The target, the catalytic subunit of molybdopterin synthase from Alphaproteobacteria, posed a problem of mixed chemistry. Its site interspersed aromatic and aliphatic side chains with charges and exposed backbone, so a binder had to cover nonpolar surface without leaving buried polar groups unpaired.

Target sequence: MHINITKDDFDVNAELYKFNQNISNHGAVSIFIGKVRPEQDLKSMQIDCYPEMAQKEVRNIAEISSAKWSLDAVTVVHRYGLLKPNDNIVIVITGSGHRSDCMKANEFIMDFLKSAAPFWKKEIYSDKEIWIEQNQGDLEKLYEWNKI

Starting design, a helical minibinder of 65 residues: QKLFEELEDLFSEVMKEAIQSGNIDLLQLLQKVKQEFKNVDKYSEEELEEILEELEEEYEELLRQ

The two are predicted to dock like this:
């Protein structure tokens, strides 16, 4: 299991290469990459966190996901600090014996990262700054995972 | 700081319970605790202690349901 909360940009190919060195499964791998969307007049995105806390909590959800879907391996790299449009924010790689398991686990981890994970995101425009607020719909997605 | 670590421990505990139970009130409490970290540097030690006590009491109440 590889969890990295970092200011540094990451190389998607390097993360996939490292993932494959530590896995012997024959089934499936799922990869999700989140990026800063290039909105009109968006200059940057600031992502704040407490790195040690974020590391702990992201590891916790990765462990829960791995147990729930019997994963062979999990990688989560999540950036913080000042990011620009089109920059990578996050990569989640899940591997398992079965396609459904690794895809569901990846989505579960991403739903957590988008909602409950201890990251605070601010969009910086030419003339304003906006903190991204979490909404009730994001919480409801987490709730629905417990129905299965 | 000791109070900061207590708030972190509360976040972790509420998160595990909320995720395992699917209780929407626990998920809402989790967001409330998360928001306090955004402002934690602005609180006095006394304010943070009061906030932590209130959050812990709310958590315990939800567990009794």
């Amino acid at each position: 299991m590889h969890i990295n909360i970092t200011k540094d940009d990451f190389d998607v190919n390097a993360e996939l290469y490292k993932f494959n060195q530590n896995i012997s499964n024959h089934g499936a791998v799922s990869i999700f990459i989140g990026k800063v969307r290039p909105e009109q007049d968006l200059k940057s995105m600031q992502i704040d966190c407490y790195p040690e806390m974020a590391q702990k909590e992201v590891r916790n959800i990765a462990e829960i996901s791995s147990a729930k879907w019997s994963l062979d391996a999990v990688t989560v790299v999540h950036r913080y600090g000042l990011l620009k449009p089109n920059d990578n924010i996050v990569i989640v790689i899940t591997g398992s014996g079965h396609r459904s398991d690794c895809m569901k686990a990846n989505e579960f981890i991403m739903d957590f990262l988008k909602s409950a994970a201890p990251f605070w995101k601010k969009e910086i425009y030419s003339d304003k700054e906006i903190w991204i607020e979490q909404n009730q719909g994001d919480l409801e997605k987490l709730y629905e995972w417990n129905k299965i | 700081q000791k109070l900061f670590e207590e708030l972190e421990d509360l976040f972790s505990e509420v998160m595990k319970e909320a995720i395992q139970s699917g209780n929407i009130d626990l998920l809402q409490l989790l967001q409330k605790v998360k928001q306090e970290f955004k402002n934690v540097d602005k609180y006095s030690e006394e304010e943070l202690e009061e906030i932590l006590e209130e959050l812990e009491e709310e958590y315990e109440e939800l567990l009794r349901q």

All structures and effects on binding were computed, and are plausible estimates rather than measurements. Residues below belong to the binder unless assigned to the target.

## Mutant 1

Introduced into the starting design, E to M at position 8 and S to D at position 12 were a predicted improvement for binding. M8 kept the contact with target M53, offering it a nonpolar partner. S12 had hydrogen-bonded to target K56 and E57, whereas D12 formed a salt bridge with target K56 and a hydrogen bond to target N60. These gains may have outweighed repulsion from nearby target E57. Both replacements were carried forward.

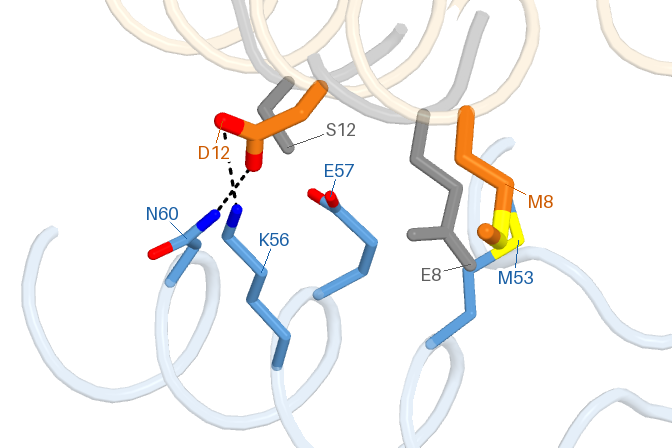
S to D at position 12 and E to M at position 8, with old side chains gray, new ones orange, and target M53, K56, E57 and N60 blue. Throughout, dashed lines are the polar contacts of just the one model drawn; the text counts only contacts that most of the models share.

## Mutant 2

Once S to T at position 21, I to R at position 24 and L to I at position 27 were added, the modelled interaction strengthened. I24 had rested against target L139 and Y143. R24 kept the tyrosine contact and formed a salt bridge with target E140, a possible source of the gain. The other two positions kept their partners, and all three replacements were retained.

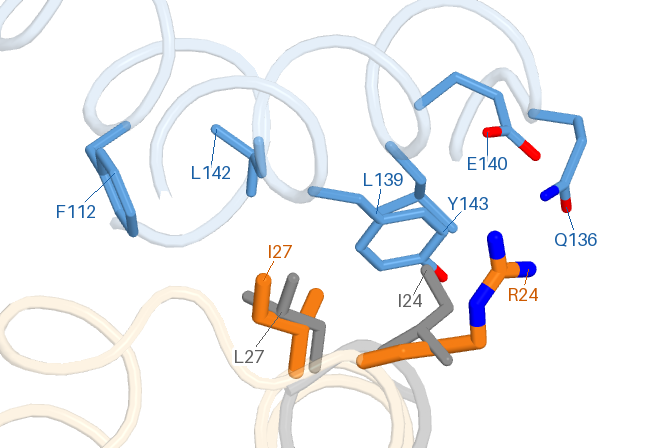
L to I at position 27 and I to R at position 24, with target L139, E140, L142 and Y143.

## Mutant 3

The variant adding I to A at position 19, Q to L at position 31 and F to L at position 37 was predicted to bind more strongly. A19 touched fewer residues than I19 but still met target I64 and F112. L31 gave up a hydrogen bond and placed a nonpolar side chain on target L139. L37 stayed against target M53 and W120, while its backbone gained a hydrogen bond to target Y50. Smaller side chains may have let the helices settle better, since Q28 and K34 also gained hydrogen bonds. This became the best design so far.

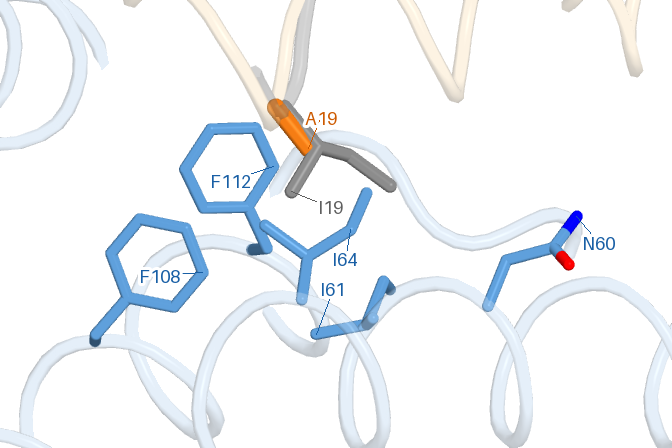
I to A at position 19, with target N60, I61, I64, F108 and F112.

## Mutant 4

Introduced into the best design so far, N to K at position 39 and E to D at position 54 were neutral for predicted binding. Neither position contacted the target consistently, before or after, and the replacements were not kept.

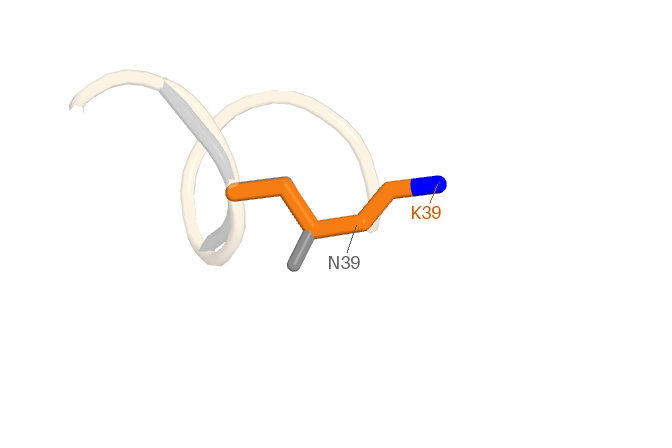
N to K at position 39, with no target residue near enough to draw.

## Mutant 5

With Q to I at position 20, V to I at position 33 and K to H at position 38, the computed interaction remained about as strong. I20 added contact with target I64 and kept its backbone hydrogen bond to target K68. H38 lay against target W120 and W131 as lysine had, and position 33 stayed outside the interface. Mutant 3 remained the best design so far.

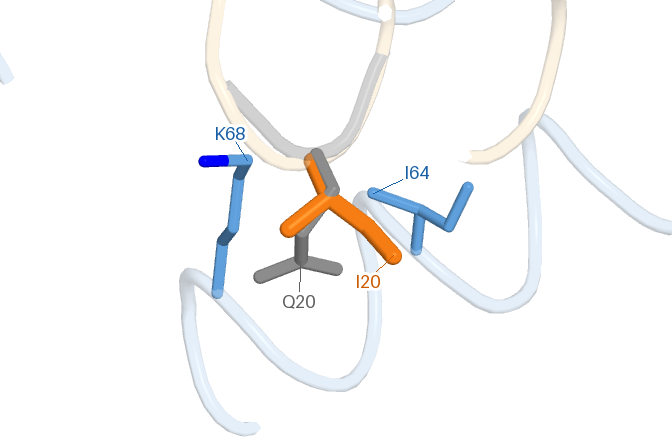
Q to I at position 20, with target I64 and K68.

## Mutant 6

The variant with F to G at position 11, Q to K at position 20 and R to Q at position 24 was expected to bind far less strongly, and was dropped. F11 had covered target M53, E57 and P118, whereas glycine only grazed the first two. Since K20 and Q24 preserved the earlier contacts, the lost ring and glycine's poor helix propensity were the likeliest causes.

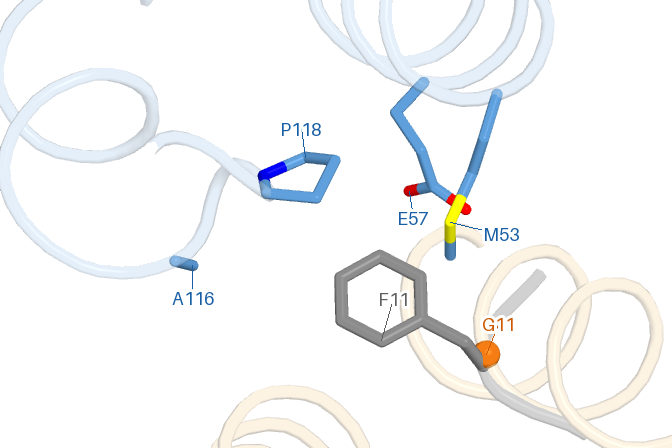
F to G at position 11, with target M53, E57, A116 and P118.

## Mutant 7

Introduced together, L to Q at position 30, L to D at position 31 and K to Q at position 34 were a large predicted setback. K34 had donated hydrogen bonds to the backbone of target S115, A117 and F119, an arrangement suited to an ammonium group. Both new glutamines bonded to the backbone of target A116 instead. D31 largely lost contact with target L139, a poor partner for a carboxylate. None was kept.

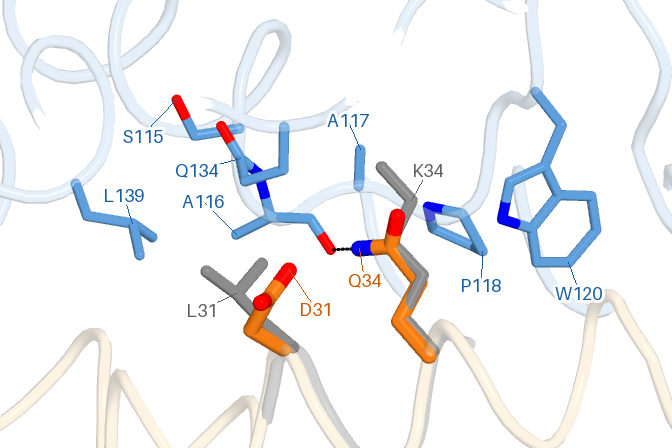
K to Q at position 34 and L to D at position 31, with target S115 to P118, W120, Q134 and L139.

## Mutant 8

Once F to L at position 11, L to W at position 37 and K to M at position 38 were introduced, the modelled interaction weakened greatly. L11 no longer reached target E57 or P118, W37 lost target W120, and M38 lost target W131. K34 also lost hydrogen bonds, suggesting that nonpolar character could not substitute for shape. The mutant was discarded.

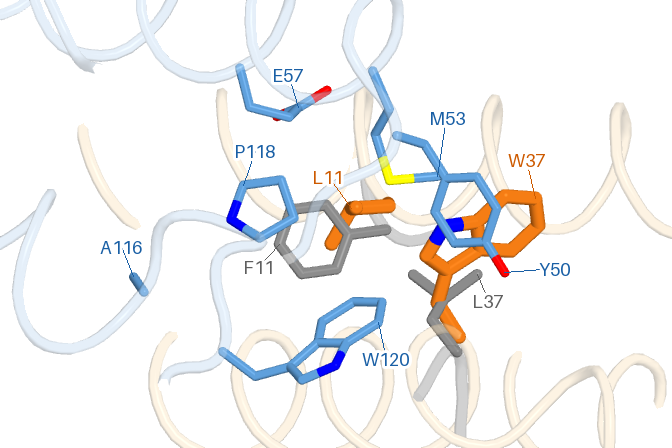
F to L at position 11 and L to W at position 37, with target Y50, M53, P118 and W120.

## Mutant 9

The variant with D to H at position 12, K to T at position 16 and Q to I at position 20 was predicted to bind about as strongly as mutant 3, which stayed in place. H12 exchanged the salt bridge to target K56 for a hydrogen bond to target E57, and removing the like-charge pairing perhaps balanced the loss. T16 hydrogen-bonded to target N60, which K16 had simply touched.

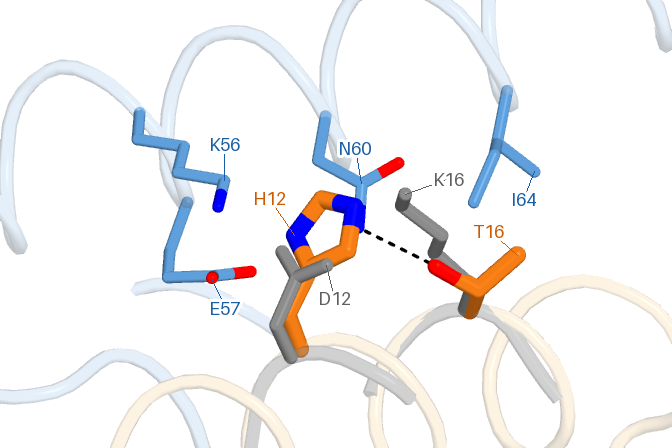
D to H at position 12 and K to T at position 16, with target K56, E57, N60 and I64.

## Mutant 10

In the best design so far, D to H at position 12 and K to H at position 38 were computed to be neutral, and were not adopted. H12 again traded the salt bridge for a hydrogen bond, while H38 preserved contact with both target tryptophans.

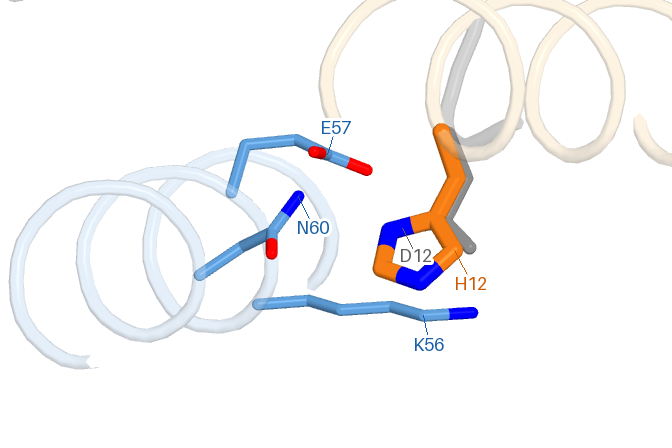
D to H at position 12, with target K56, E57 and N60.

## Mutant 11

Once F to S at position 4 and K to M at position 34 were introduced, the predicted interaction weakened. S4 lost the aromatic contact with target Y50, although M8 now reached that ring. M34 lay against target A116, P118 and W120, but its side chain could not donate lysine's hydrogen bonds. Either loss could have been responsible, and neither replacement was kept.

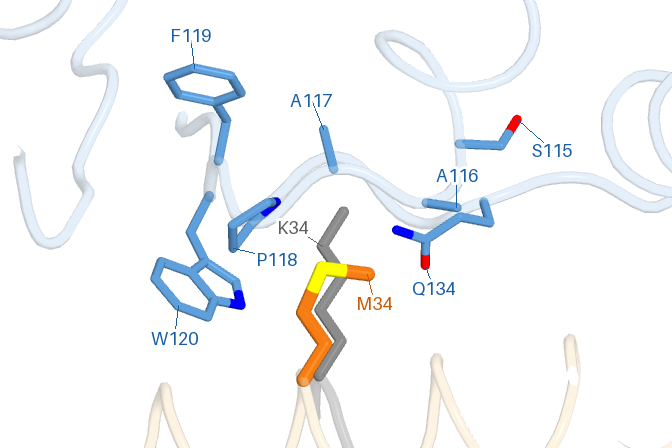
K to M at position 34, with target S115 to W120 and Q134.

## Mutant 12

The variant with F to D at position 4, L to I at position 37 and V to I at position 40 was expected to bind far less strongly, and was dropped. Target Y50 lost both its contact with F4 and its hydrogen bond to the backbone at position 37. I37 still made nonpolar contacts, but its branching near the backbone may have altered the fit. Position 40 remained peripheral.

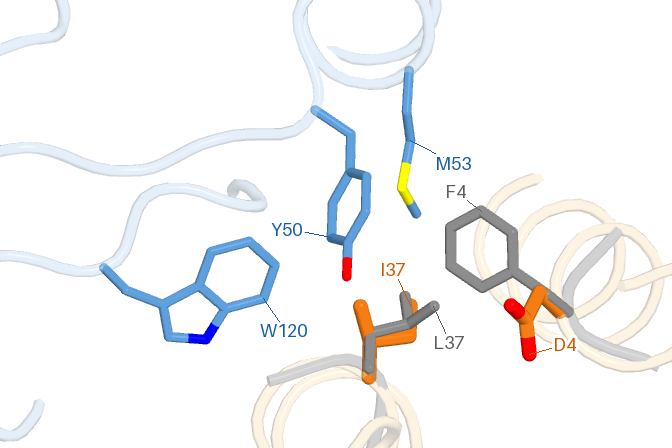
L to I at position 37 and F to D at position 4, with target Y50, M53 and W120.

## Mutant 13

Introduced together, D to H at position 12, E to A at position 17 and K to H at position 38 were neutral for modelled binding. The histidines behaved as in mutant 10, and neither residue at position 17 engaged the target steadily. The best design so far was unchanged.

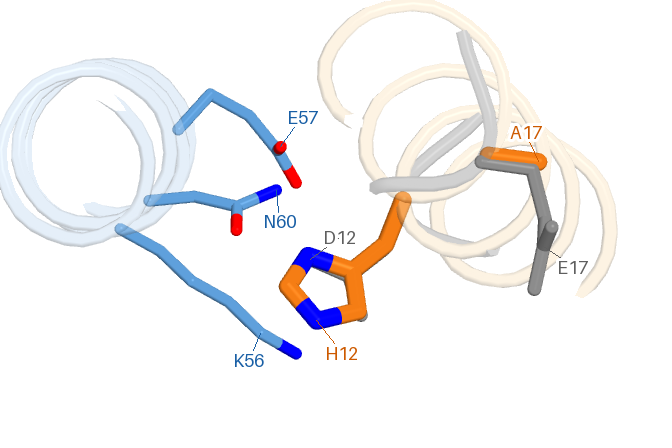
D to H at position 12 and E to A at position 17, with target K56, E57 and N60.

## Mutant 14

With A to L at position 18 and L to I at positions 31 and 37, the computed interaction weakened greatly. I37 again lacked the backbone hydrogen bond to target Y50, and M15, K16 and Q20 lost contacts. However, L18 gained a backbone hydrogen bond to target N146 and I31 reached target Q134, so the contacts did not fully explain the size of the decline. The mutant was set aside.

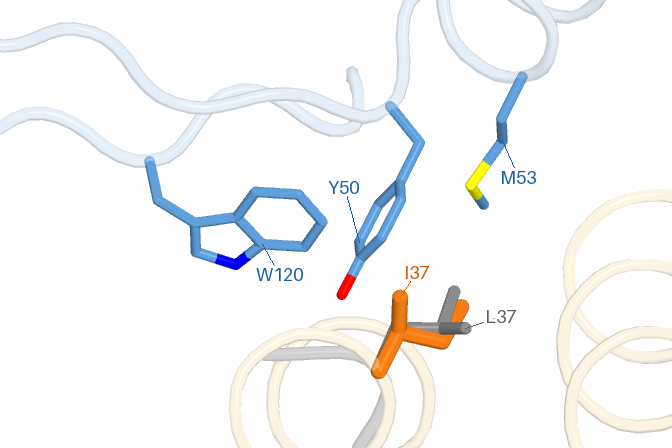
L to I at position 37, with target Y50, M53 and W120.

## Mutant 15

The variant with Q to I at position 20 and K to H at position 38 was predicted to bind about as strongly as the best design so far, and was not retained. Both positions kept their partners, and the added contact between I20 and target I64 again brought no evident benefit.

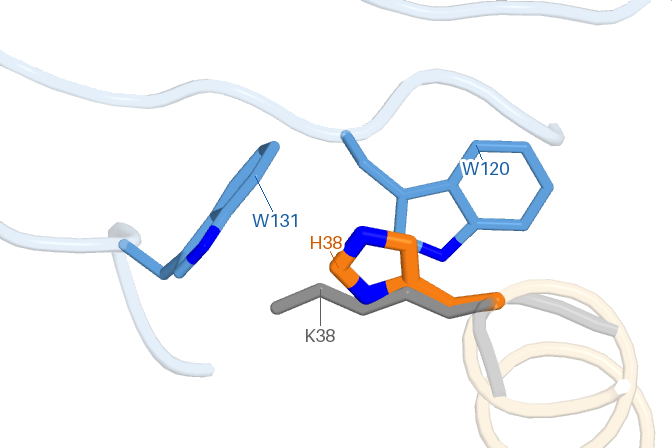
K to H at position 38, with target W120 and W131.

## Mutant 16

Introduced into the best design so far, N to E at position 23 and K to H at position 38 were neutral in the prediction. Loop position 23 only brushed target N146 with either side chain, and H38 again stood in for lysine against the target tryptophans. Neither replacement was kept.

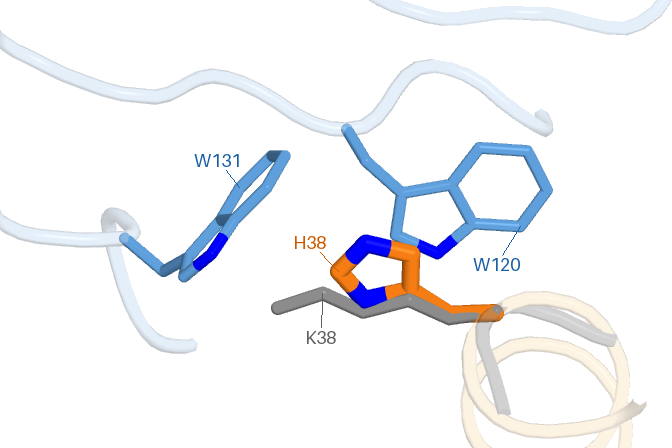
K to H at position 38, beside target W120 and W131.

## The resulting design and the target's preferences

Mutant 3 was the best design overall. It carried the replacements of mutants 1 to 3 and had a confidently modelled interface, with far better predicted binding than the starting design.

Final sequence: QKLFEELMDLFDEVMKEAAQTGNRDLIQLLLKVKQELKNVDKYSEEELEEILEELEEEYEELLRQ

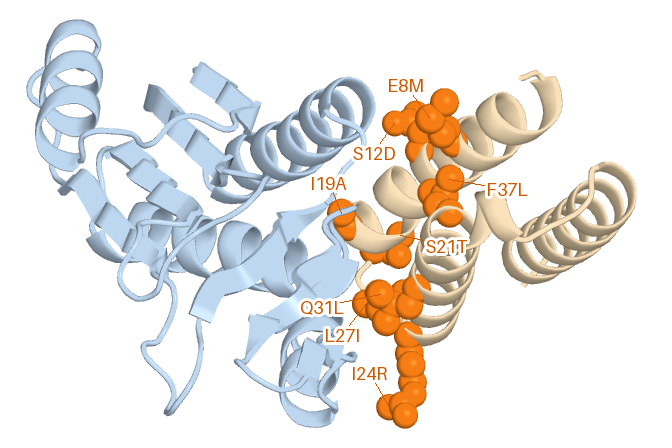
The final complex, with the target pale blue, the binder pale orange, and side chains that differ from the start as orange spheres.

Because replacements always came in groups, preferences at single positions remained inferences. The predictions favored an interface carried by the first two helices, with F11 against target M53 and P118, K34 donating hydrogen bonds to the target backbone at S115, A117 and F119, and L37 against target M53 and W120. They also favored aromatic F4 on target Y50 and nonpolar L31 on target L139, accompanied by M8, a small A19, and R24 and I27 near target Y143.

Position 12 accepted aspartate or histidine beside the target's charged pair, position 20 glutamine or isoleucine, and position 38 lysine or histidine. The predictions disfavored combinations that removed the ring at position 4 or 11, replaced K34, put aspartate or isoleucine at position 31, or put isoleucine or tryptophan at position 37.